# Varying a minibinder against a Kytococcus dehydrogenase

The target was 3-hydroxyacyl-CoA dehydrogenase from Kytococcus, possibly a single domain of it.

Target sequence: MRAQQGAAEIGFFDRQPTSTADLSPALPWAAHLSRSIIEVMEGSRDPQQLTRWVAPDILTRLARRNALSRRFGTATGATGVRTVRACHVRDGIVEVTAVVVIRNQVRALALRLEGLDGRWLLTVLEVG

Starting minibinder: MSKKLTKYLRVSEKDLKKLSKKLAKEMGEDALKPGMTAEELKKKFPPVADVEIYEEEGEETITFDDDGNVSLPAGSLEELVKYLNQ

Modelled complex:
Amino acid sequence: MRAQQGAAEIGFFDRQPTSTADLSPALPWAAHLSRSIIEVMEGSRDPQQLTRWVAPDILTRLARRNALSRRFGTATGATGVRTVRACHVRDGIVEVTAVVVIRNQVRALALRLEGLDGRWLLTVLEVG
Amino acid sequence: MSKKLTKYLRVSEKDLKKLSKKLAKEMGEDALKPGMTAEELKKKFPPVADVEIYEEEGEETITFDDDGNVSLPAGSLEELVKYLNQ
Repeated sequence: MRAQQGAAEIGFFDRQPTSTADLSPALPWAAHLSRSIIEVMEGSRDPQQLTRWVAPDILTRLARRNALSRRFGTATGATGVRTVRACHVRDGIVEVTAVVVIRNQVRALALRLEGLDGRWLLTVLEVG
Repeated sequence: MSKKLTKYLRVSEKDLKKLSKKLAKEMGEDALKPGMTAEELKKKFPPVADVEIYEEEGEETITFDDDGNVSLPAGSLEELVKYLNQ
């Protein structure tokens, strides 16, 4: 709990929904975020680079996975994004499906992006 | 529900990375503003390579294919170019 020290630093203020019209295009962001996520998962990207873009509970999950991969992972395998599809379900909310490869294994990502405080924030991540 | 056609670009990922480096070097990151469309980018920086332009219905998709090409909505170009070099 960081209520006293972090009023201005950790978002003491209420989060403000942001309209899609006031945000960068969701699809190219989703492609970049998907790539960043799979790189964190396989151990090659620092999860702290995602701090502003990913909800805290998801960041914790990714950091744990990253640590395991860096400690016990194998060195090789293709990692990359193959397709990213975005569906604008309502203003400020996008649902994303990505097909990715992680260490030569094809995986599906499901992401939910919400426009909050002037940015797309990842609020749901499922890995298939 | 109305059907909407989206303008797509197909372009080599290698060429997009060259464009990304050229834009960053010559104009800095401020030249790639959020929301800049492909049309605005092409006006400022004429196409450097064999860009295919076509229209397609349906959900907007970015595809990275086995031939090294990227297919993307024209409106996604500016931001994707920004992200390609991290």

No experiment stands behind the structures or binding outcomes here; all are computed predictions.

## The third strand and its surroundings

The first replacement was F64A, and predicted binding worsened. In the binder's third strand, Phe64 had rested against the target's Val81 and formed a backbone hydrogen bond with its Arg82. Alanine kept the bond but lost the side-chain contact, probably because a methyl group reaches too little of that nonpolar surface.

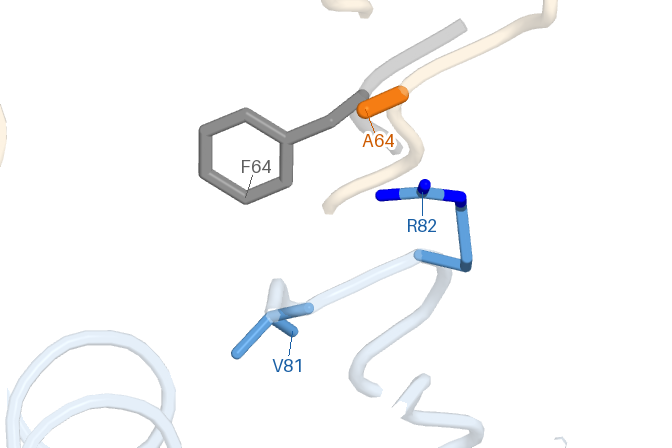
F64A beside the target's Val81 and Arg82, with the old side chain gray, the new one orange and target residues blue. Only one of the repeated predictions is pictured each time, with dashes for its possible hydrogen bonds; a bond that most other predictions lack is treated as absent in the text.

T63W + E79T was set against the incumbent, still the starting design, and the predicted advantage went to the incumbent. Tryptophan lay against the target's Thr83, as threonine had. In the binder's fourth helix, Glu79 had touched the target's Pro25 and Pro28, while the shorter threonine reached only Pro28. That lost reach may have mattered, but neither replacement was tried alone.

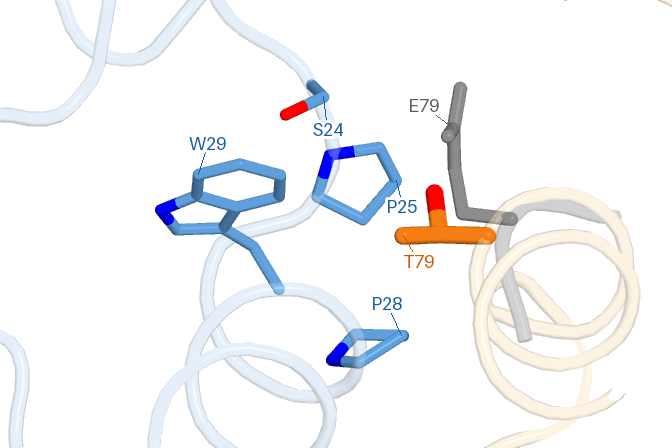
E79T with the target's Ser24, Pro25, Pro28 and Trp29.

E60K was predicted to reduce affinity sharply. Glu60, in the loop before the third strand, had made a backbone hydrogen bond with the target's Ala86, and the variant could not be placed reliably on the target. Lysine has the same backbone atoms, so a likelier cause was its positive charge near an arginine-rich target strand.

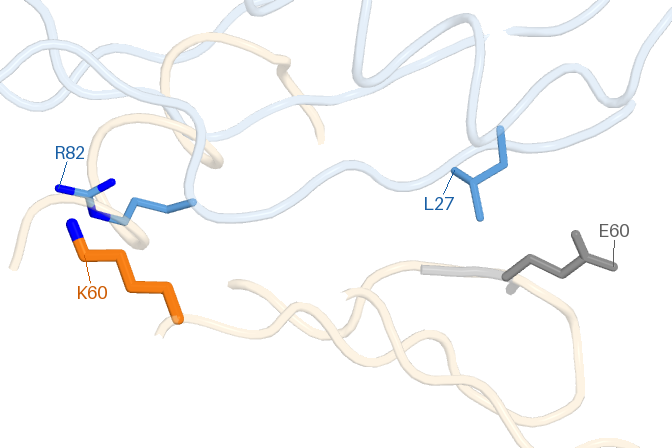
E60K laid onto the earlier design's pose, with the target's Leu27 and Arg82.

K14S helped predicted binding and became the incumbent. Neither lysine nor serine at this position in the binder's first helix touched the target consistently, so the contacts do not explain the gain. Shedding a positive charge may have suited the arginine-bearing site.

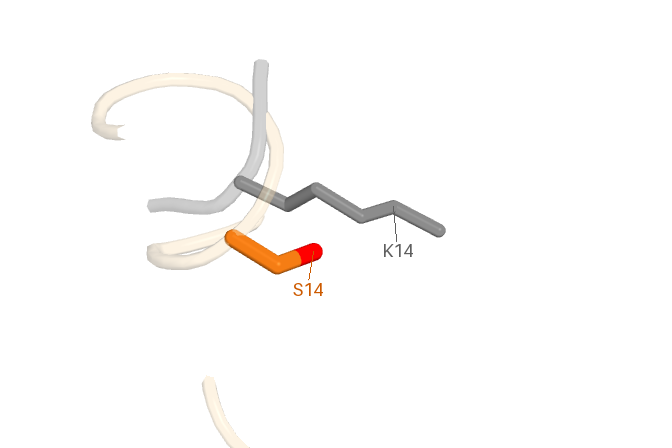
K14S, with no target residue close enough to be drawn.

Next came I62Y + T63K, for which modelled binding was far worse, with no dependable bound arrangement. The binder's Ile62 had nestled against the target's helical Leu27 and Pro28 while pairing its backbone with Val84. Its neighbor Thr63 had only brushed the target's Arg82 and Thr83. Tyrosine may have been too bulky, or lysine repelled by the arginine.

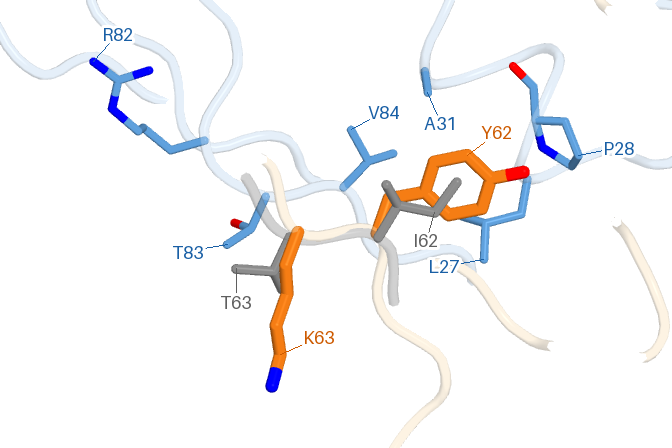
I62Y + T63K with the target's Leu27, Pro28, Ala31, Arg82, Thr83 and Val84.

Between F64H + E79S and the incumbent, the prediction favored the incumbent by a wide margin. The variant found no convincing position on the target. Histidine put a more polar ring where phenylalanine had covered the target's Val81 and Arg82, and serine shortened the side chain that had spanned its Pro25 and Pro28. Either could have been responsible.

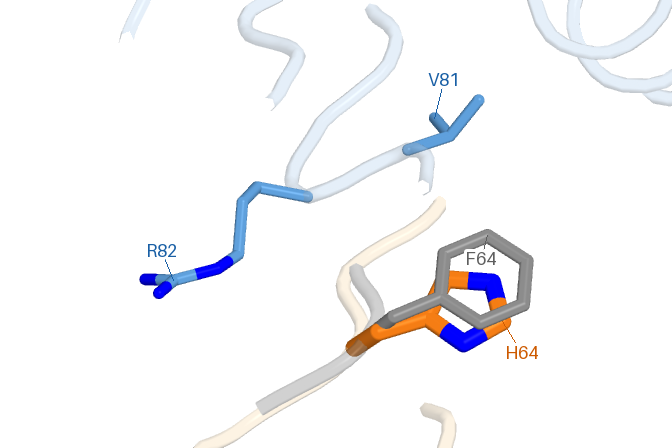
F64H with the target's Val81 and Arg82.

F64P was expected to cut affinity severely, and its placement on the target was uncertain. Proline lacks a backbone amide hydrogen and fits poorly within paired strands. It probably disrupted the hydrogen bonding to the target's Arg82 that even alanine had preserved.

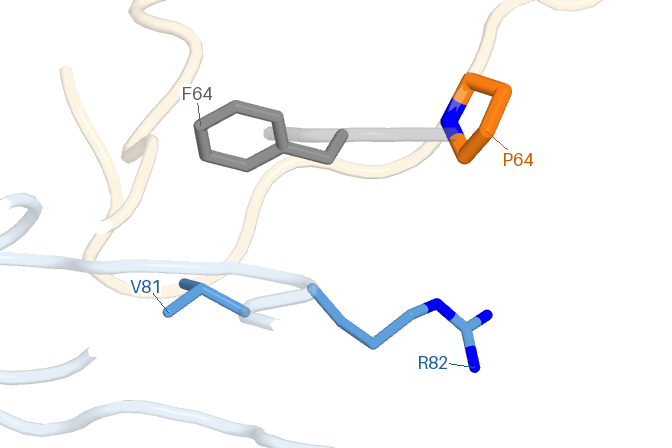
F64P laid onto the earlier design's pose, with the target's Val81 and Arg82.

## Facing the target's helix and strand edge

I62V + E79Y hurt predicted binding. Valine kept the backbone bond to the target's Val84 and the contact with Leu27, but touched Ala31 in place of Pro28. Tyrosine retained both target prolines and added Ser24, so the broader contact at binder position 79 was not enough to carry the pair.

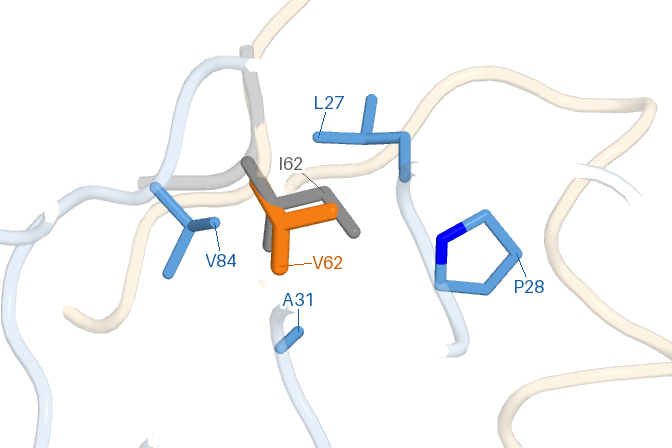
I62V with the target's Leu27, Pro28, Ala31 and Val84.

With F64W + D66E, modelled binding held. Tryptophan kept phenylalanine's contacts and extended to the target's Ala31 and Val84, although the binder's Ile62 lost touch with the target's Pro28. In the adjoining binder loop, Asp66 had grazed the target's Arg82, whereas glutamate made no lasting contact. There was evidently room for a larger ring, but the pair brought no net benefit.

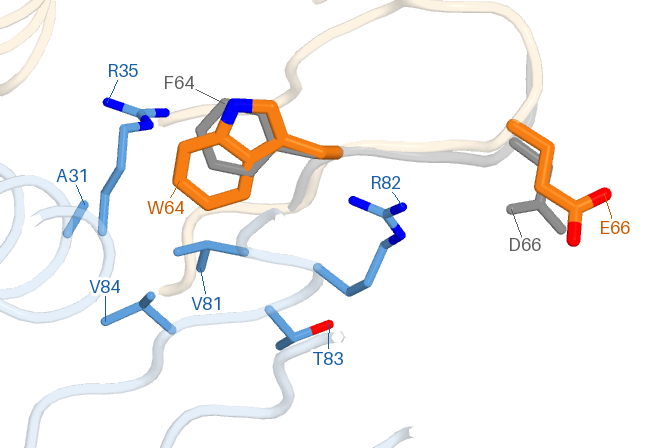
F64W + D66E with the target's Ala31, Arg35, Val81, Arg82, Thr83 and Val84.

I62V + L84Y faced the incumbent, which held a large predicted advantage. Valine again traded the target's Pro28 for Ala31. In the binder's fourth helix, Leu84 had only skimmed the target's Arg35, and Tyr84 made a hydrogen bond to it involving the backbone. That new bond did not rescue the variant.

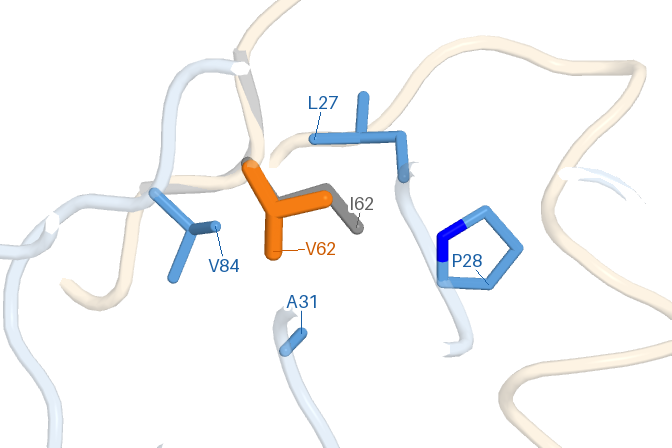
I62V, from the variant also carrying L84Y, with the target's Leu27, Pro28, Ala31 and Val84.

I62V alone was predicted to reduce affinity greatly. The same exchange of contacts appeared, and the binder's Phe64 now also touched the target's Arg35. Valine is just one carbon smaller than isoleucine, which suggests that a close fit against the target's Pro28 mattered. The milder loss with I62V + E79Y hints that Tyr79 had partly compensated.

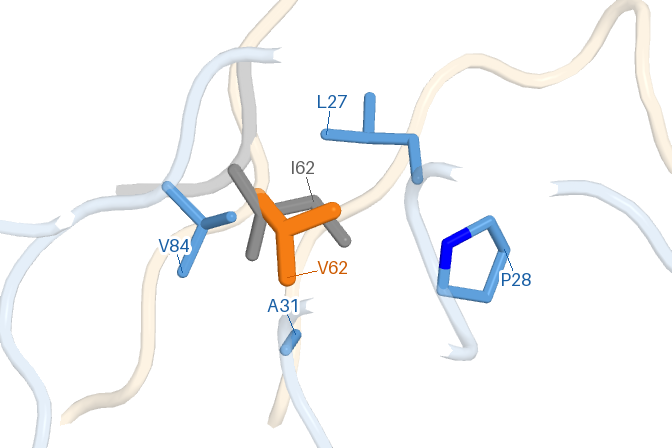
I62V alone, with the target's Leu27, Pro28, Ala31 and Val84.

## The binder's second and fourth helices

L23E + L80F helped predicted binding greatly and became the incumbent, with K14S retained. Position 23, in the second helix, had no persistent target contact before or after. Leu80 had lightly touched the target's Pro28 and Ala31, and phenylalanine grazed only Pro28. Elsewhere, the binder's Phe64 gained contact with the target's Arg35, and its Gln86 lost a hydrogen bond to the target's Arg45. These shifts do not readily explain so large a gain.

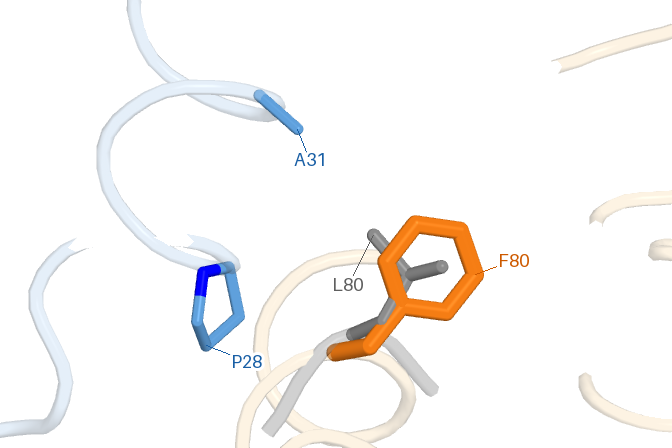
L80F with the target's Pro28 and Ala31.

The following variant was the reversal F80L, and computed binding held. Leucine regained its faint contact with the target's Ala31, while the binder's Phe64 left the target's Arg35 and its Gln86 bonded to the target's His32. The tie pointed to L23E as the main source of the previous gain, perhaps through overall charge or the binder's own fold. The incumbent kept Phe80.

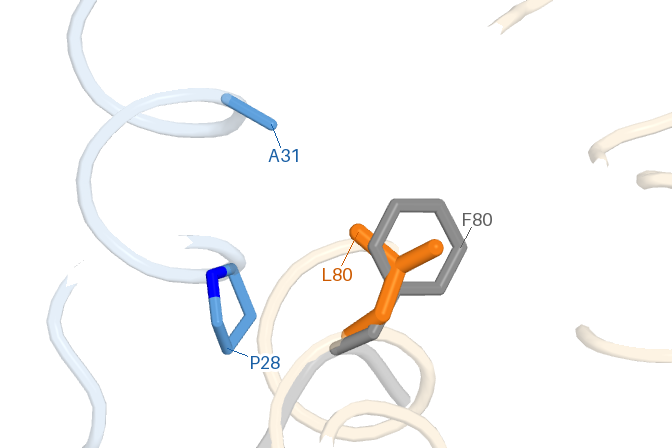
F80L with the target's Pro28 and Ala31.

## The third strand and its flanking loops

F64V against the incumbent was a predicted tie. Valine gave up the ring's contacts with the target's Arg35, Val81 and Arg82 but kept the backbone bond to Arg82. Alanine had done worse after a similar loss, though in the starting design. Valine's preference for strands, or the replacements adopted since, may account for the difference.

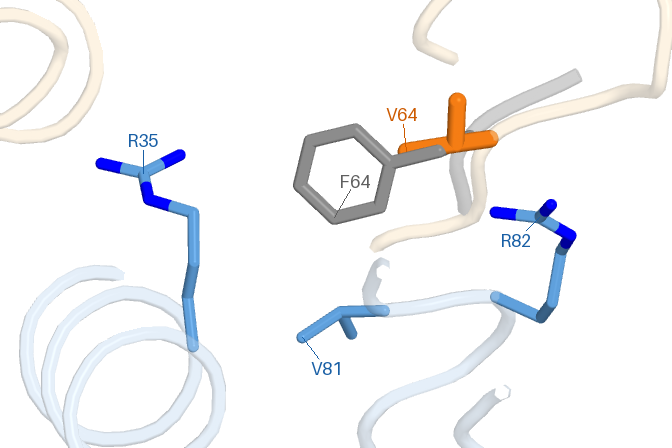
F64V with the target's Arg35, Val81 and Arg82.

D66E alone was predicted to preserve affinity. The longer glutamate kept the negative charge but lost aspartate's glancing contact with the target's Arg82, which apparently contributed little.

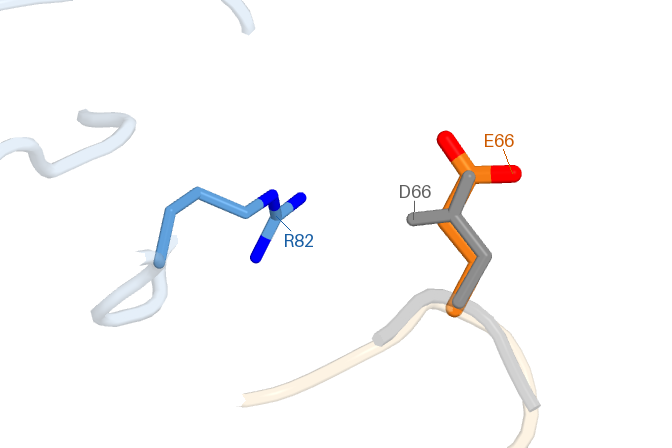
D66E with the target's Arg82.

F64D hurt modelled binding. Aspartate kept the backbone bond and formed a salt bridge with the target's Arg82, but lost the ring's packing against Arg35, Val81 and Arg82. Aspartate is costly to strip of water and is a poor strand former, which may have outweighed the charge pairing.

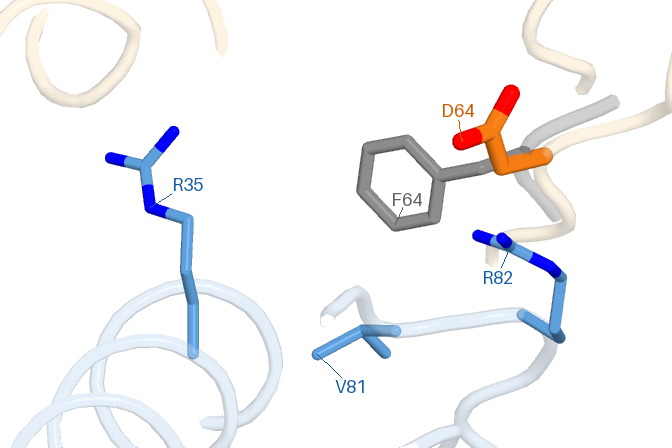
F64D with the target's Arg35, Val81 and Arg82.

For E60A + F64Q, predicted binding worsened markedly, and the binder shifted on the target. Glu60 had lightly touched the target's Leu27, Val84, Arg85 and Ala86, while Phe64 had supplied packing and a backbone bond. Neither new residue held a stable contact, and the salt bridge from the binder's Glu13 to the target's Arg35 disappeared. Both changes resembled earlier unfavorable ones, so neither could be singled out.

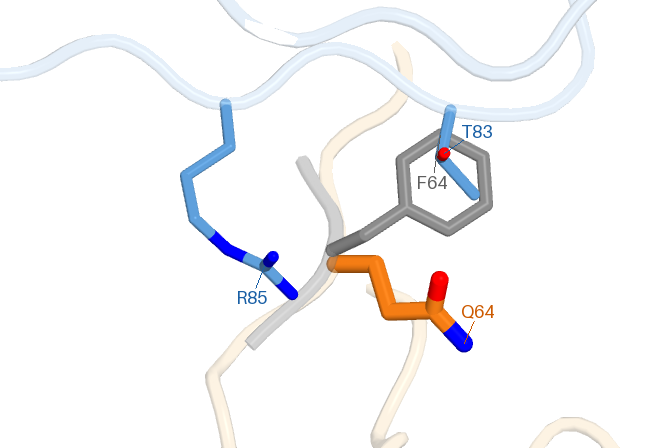
F64Q with the target's Thr83 and Arg85, the old binder laid onto the new pose.

P47G + F64V drew level with the incumbent in predicted binding. Neither proline nor the more flexible glycine in that binder loop engaged the target steadily. Val64 again kept only the backbone bond to the target's Arg82, consistent with its showing alone.

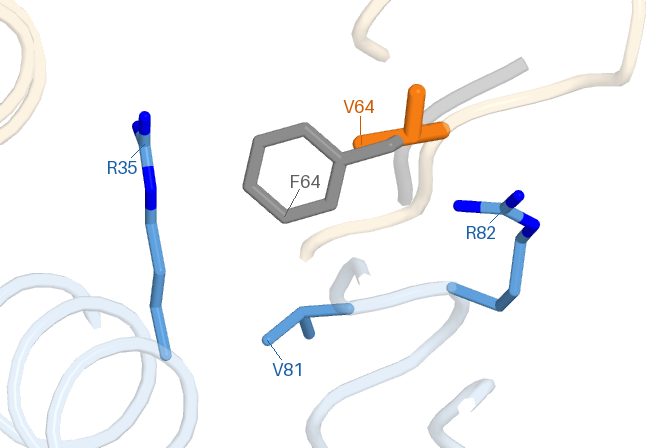
F64V, from the variant also carrying P47G, with the target's Arg35, Val81 and Arg82.

E59S + D66R was expected to leave affinity about unchanged. In the loop before the binder's third strand, Glu59 had formed a salt bridge with the target's Arg85, and serine simply rested against that residue. Arg66 lost aspartate's slight contact with the target's Arg82. The salt bridge thus seemed dispensable, and a positive charge was tolerated at this peripheral position.

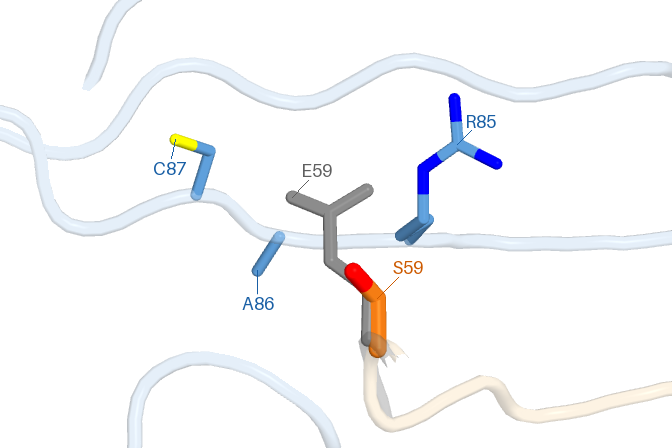
E59S with the target's Arg85, Ala86 and Cys87.

## The whole interface

The best design carried K14S + L23E + L80F. It was predicted to bind far better than the start, with a confidently modelled interface.

Final sequence: MSKKLTKYLRVSESDLKKLSKKEAKEMGEDALKPGMTAEELKKKFPPVADVEIYEEEGEETITFDDDGNVSLPAGSLEEFVKYLNQ

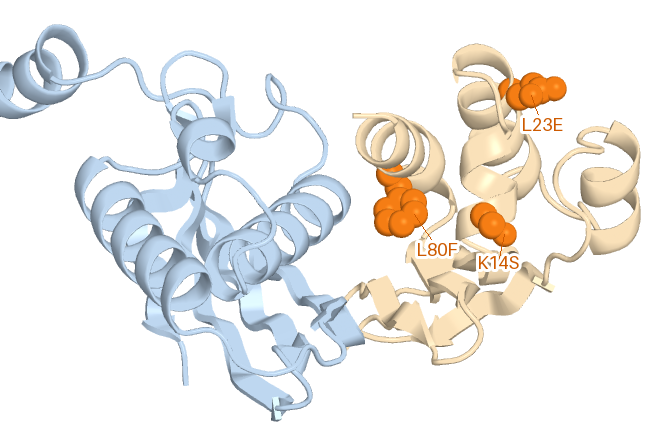
The final complex, with the target pale blue, the binder pale orange and side chains that differ from the start as orange spheres.

The predictions favor a binder strand that pairs with the target's backbone, through position 62 to Val84 and position 64 to Arg82. Position 62 did best as isoleucine, fitted against the target's Leu27, Pro28 and Ala31, and even valine was costly. Position 64 suited a sizeable nonpolar side chain: phenylalanine, valine in the later design, or tryptophan in a paired variant. Alanine, aspartate and proline fared worse there, as did the pairs containing histidine or glutamine.

The favored design also covered the target's helix and the loop before it, with the binder's Pro73 on Leu27, Ser76 on Pro28, Glu79 on Pro25 and Pro28, and Tyr83 on Pro28, Trp29 and His32. Of these binder positions only 79 was varied, always with another replacement, and the results tentatively argue against shortening it.

Around the target's arginines, the predictions favor keeping the binder's Glu60 and avoiding lysine there. The binder's Glu13 paired with the target's Arg35 but was never varied, while positions 59 and 66 were forgiving. Away from the contact surface, the predictions favor Ser14 and Glu23, both of which made the binder more negative, although charge remains only a possible explanation.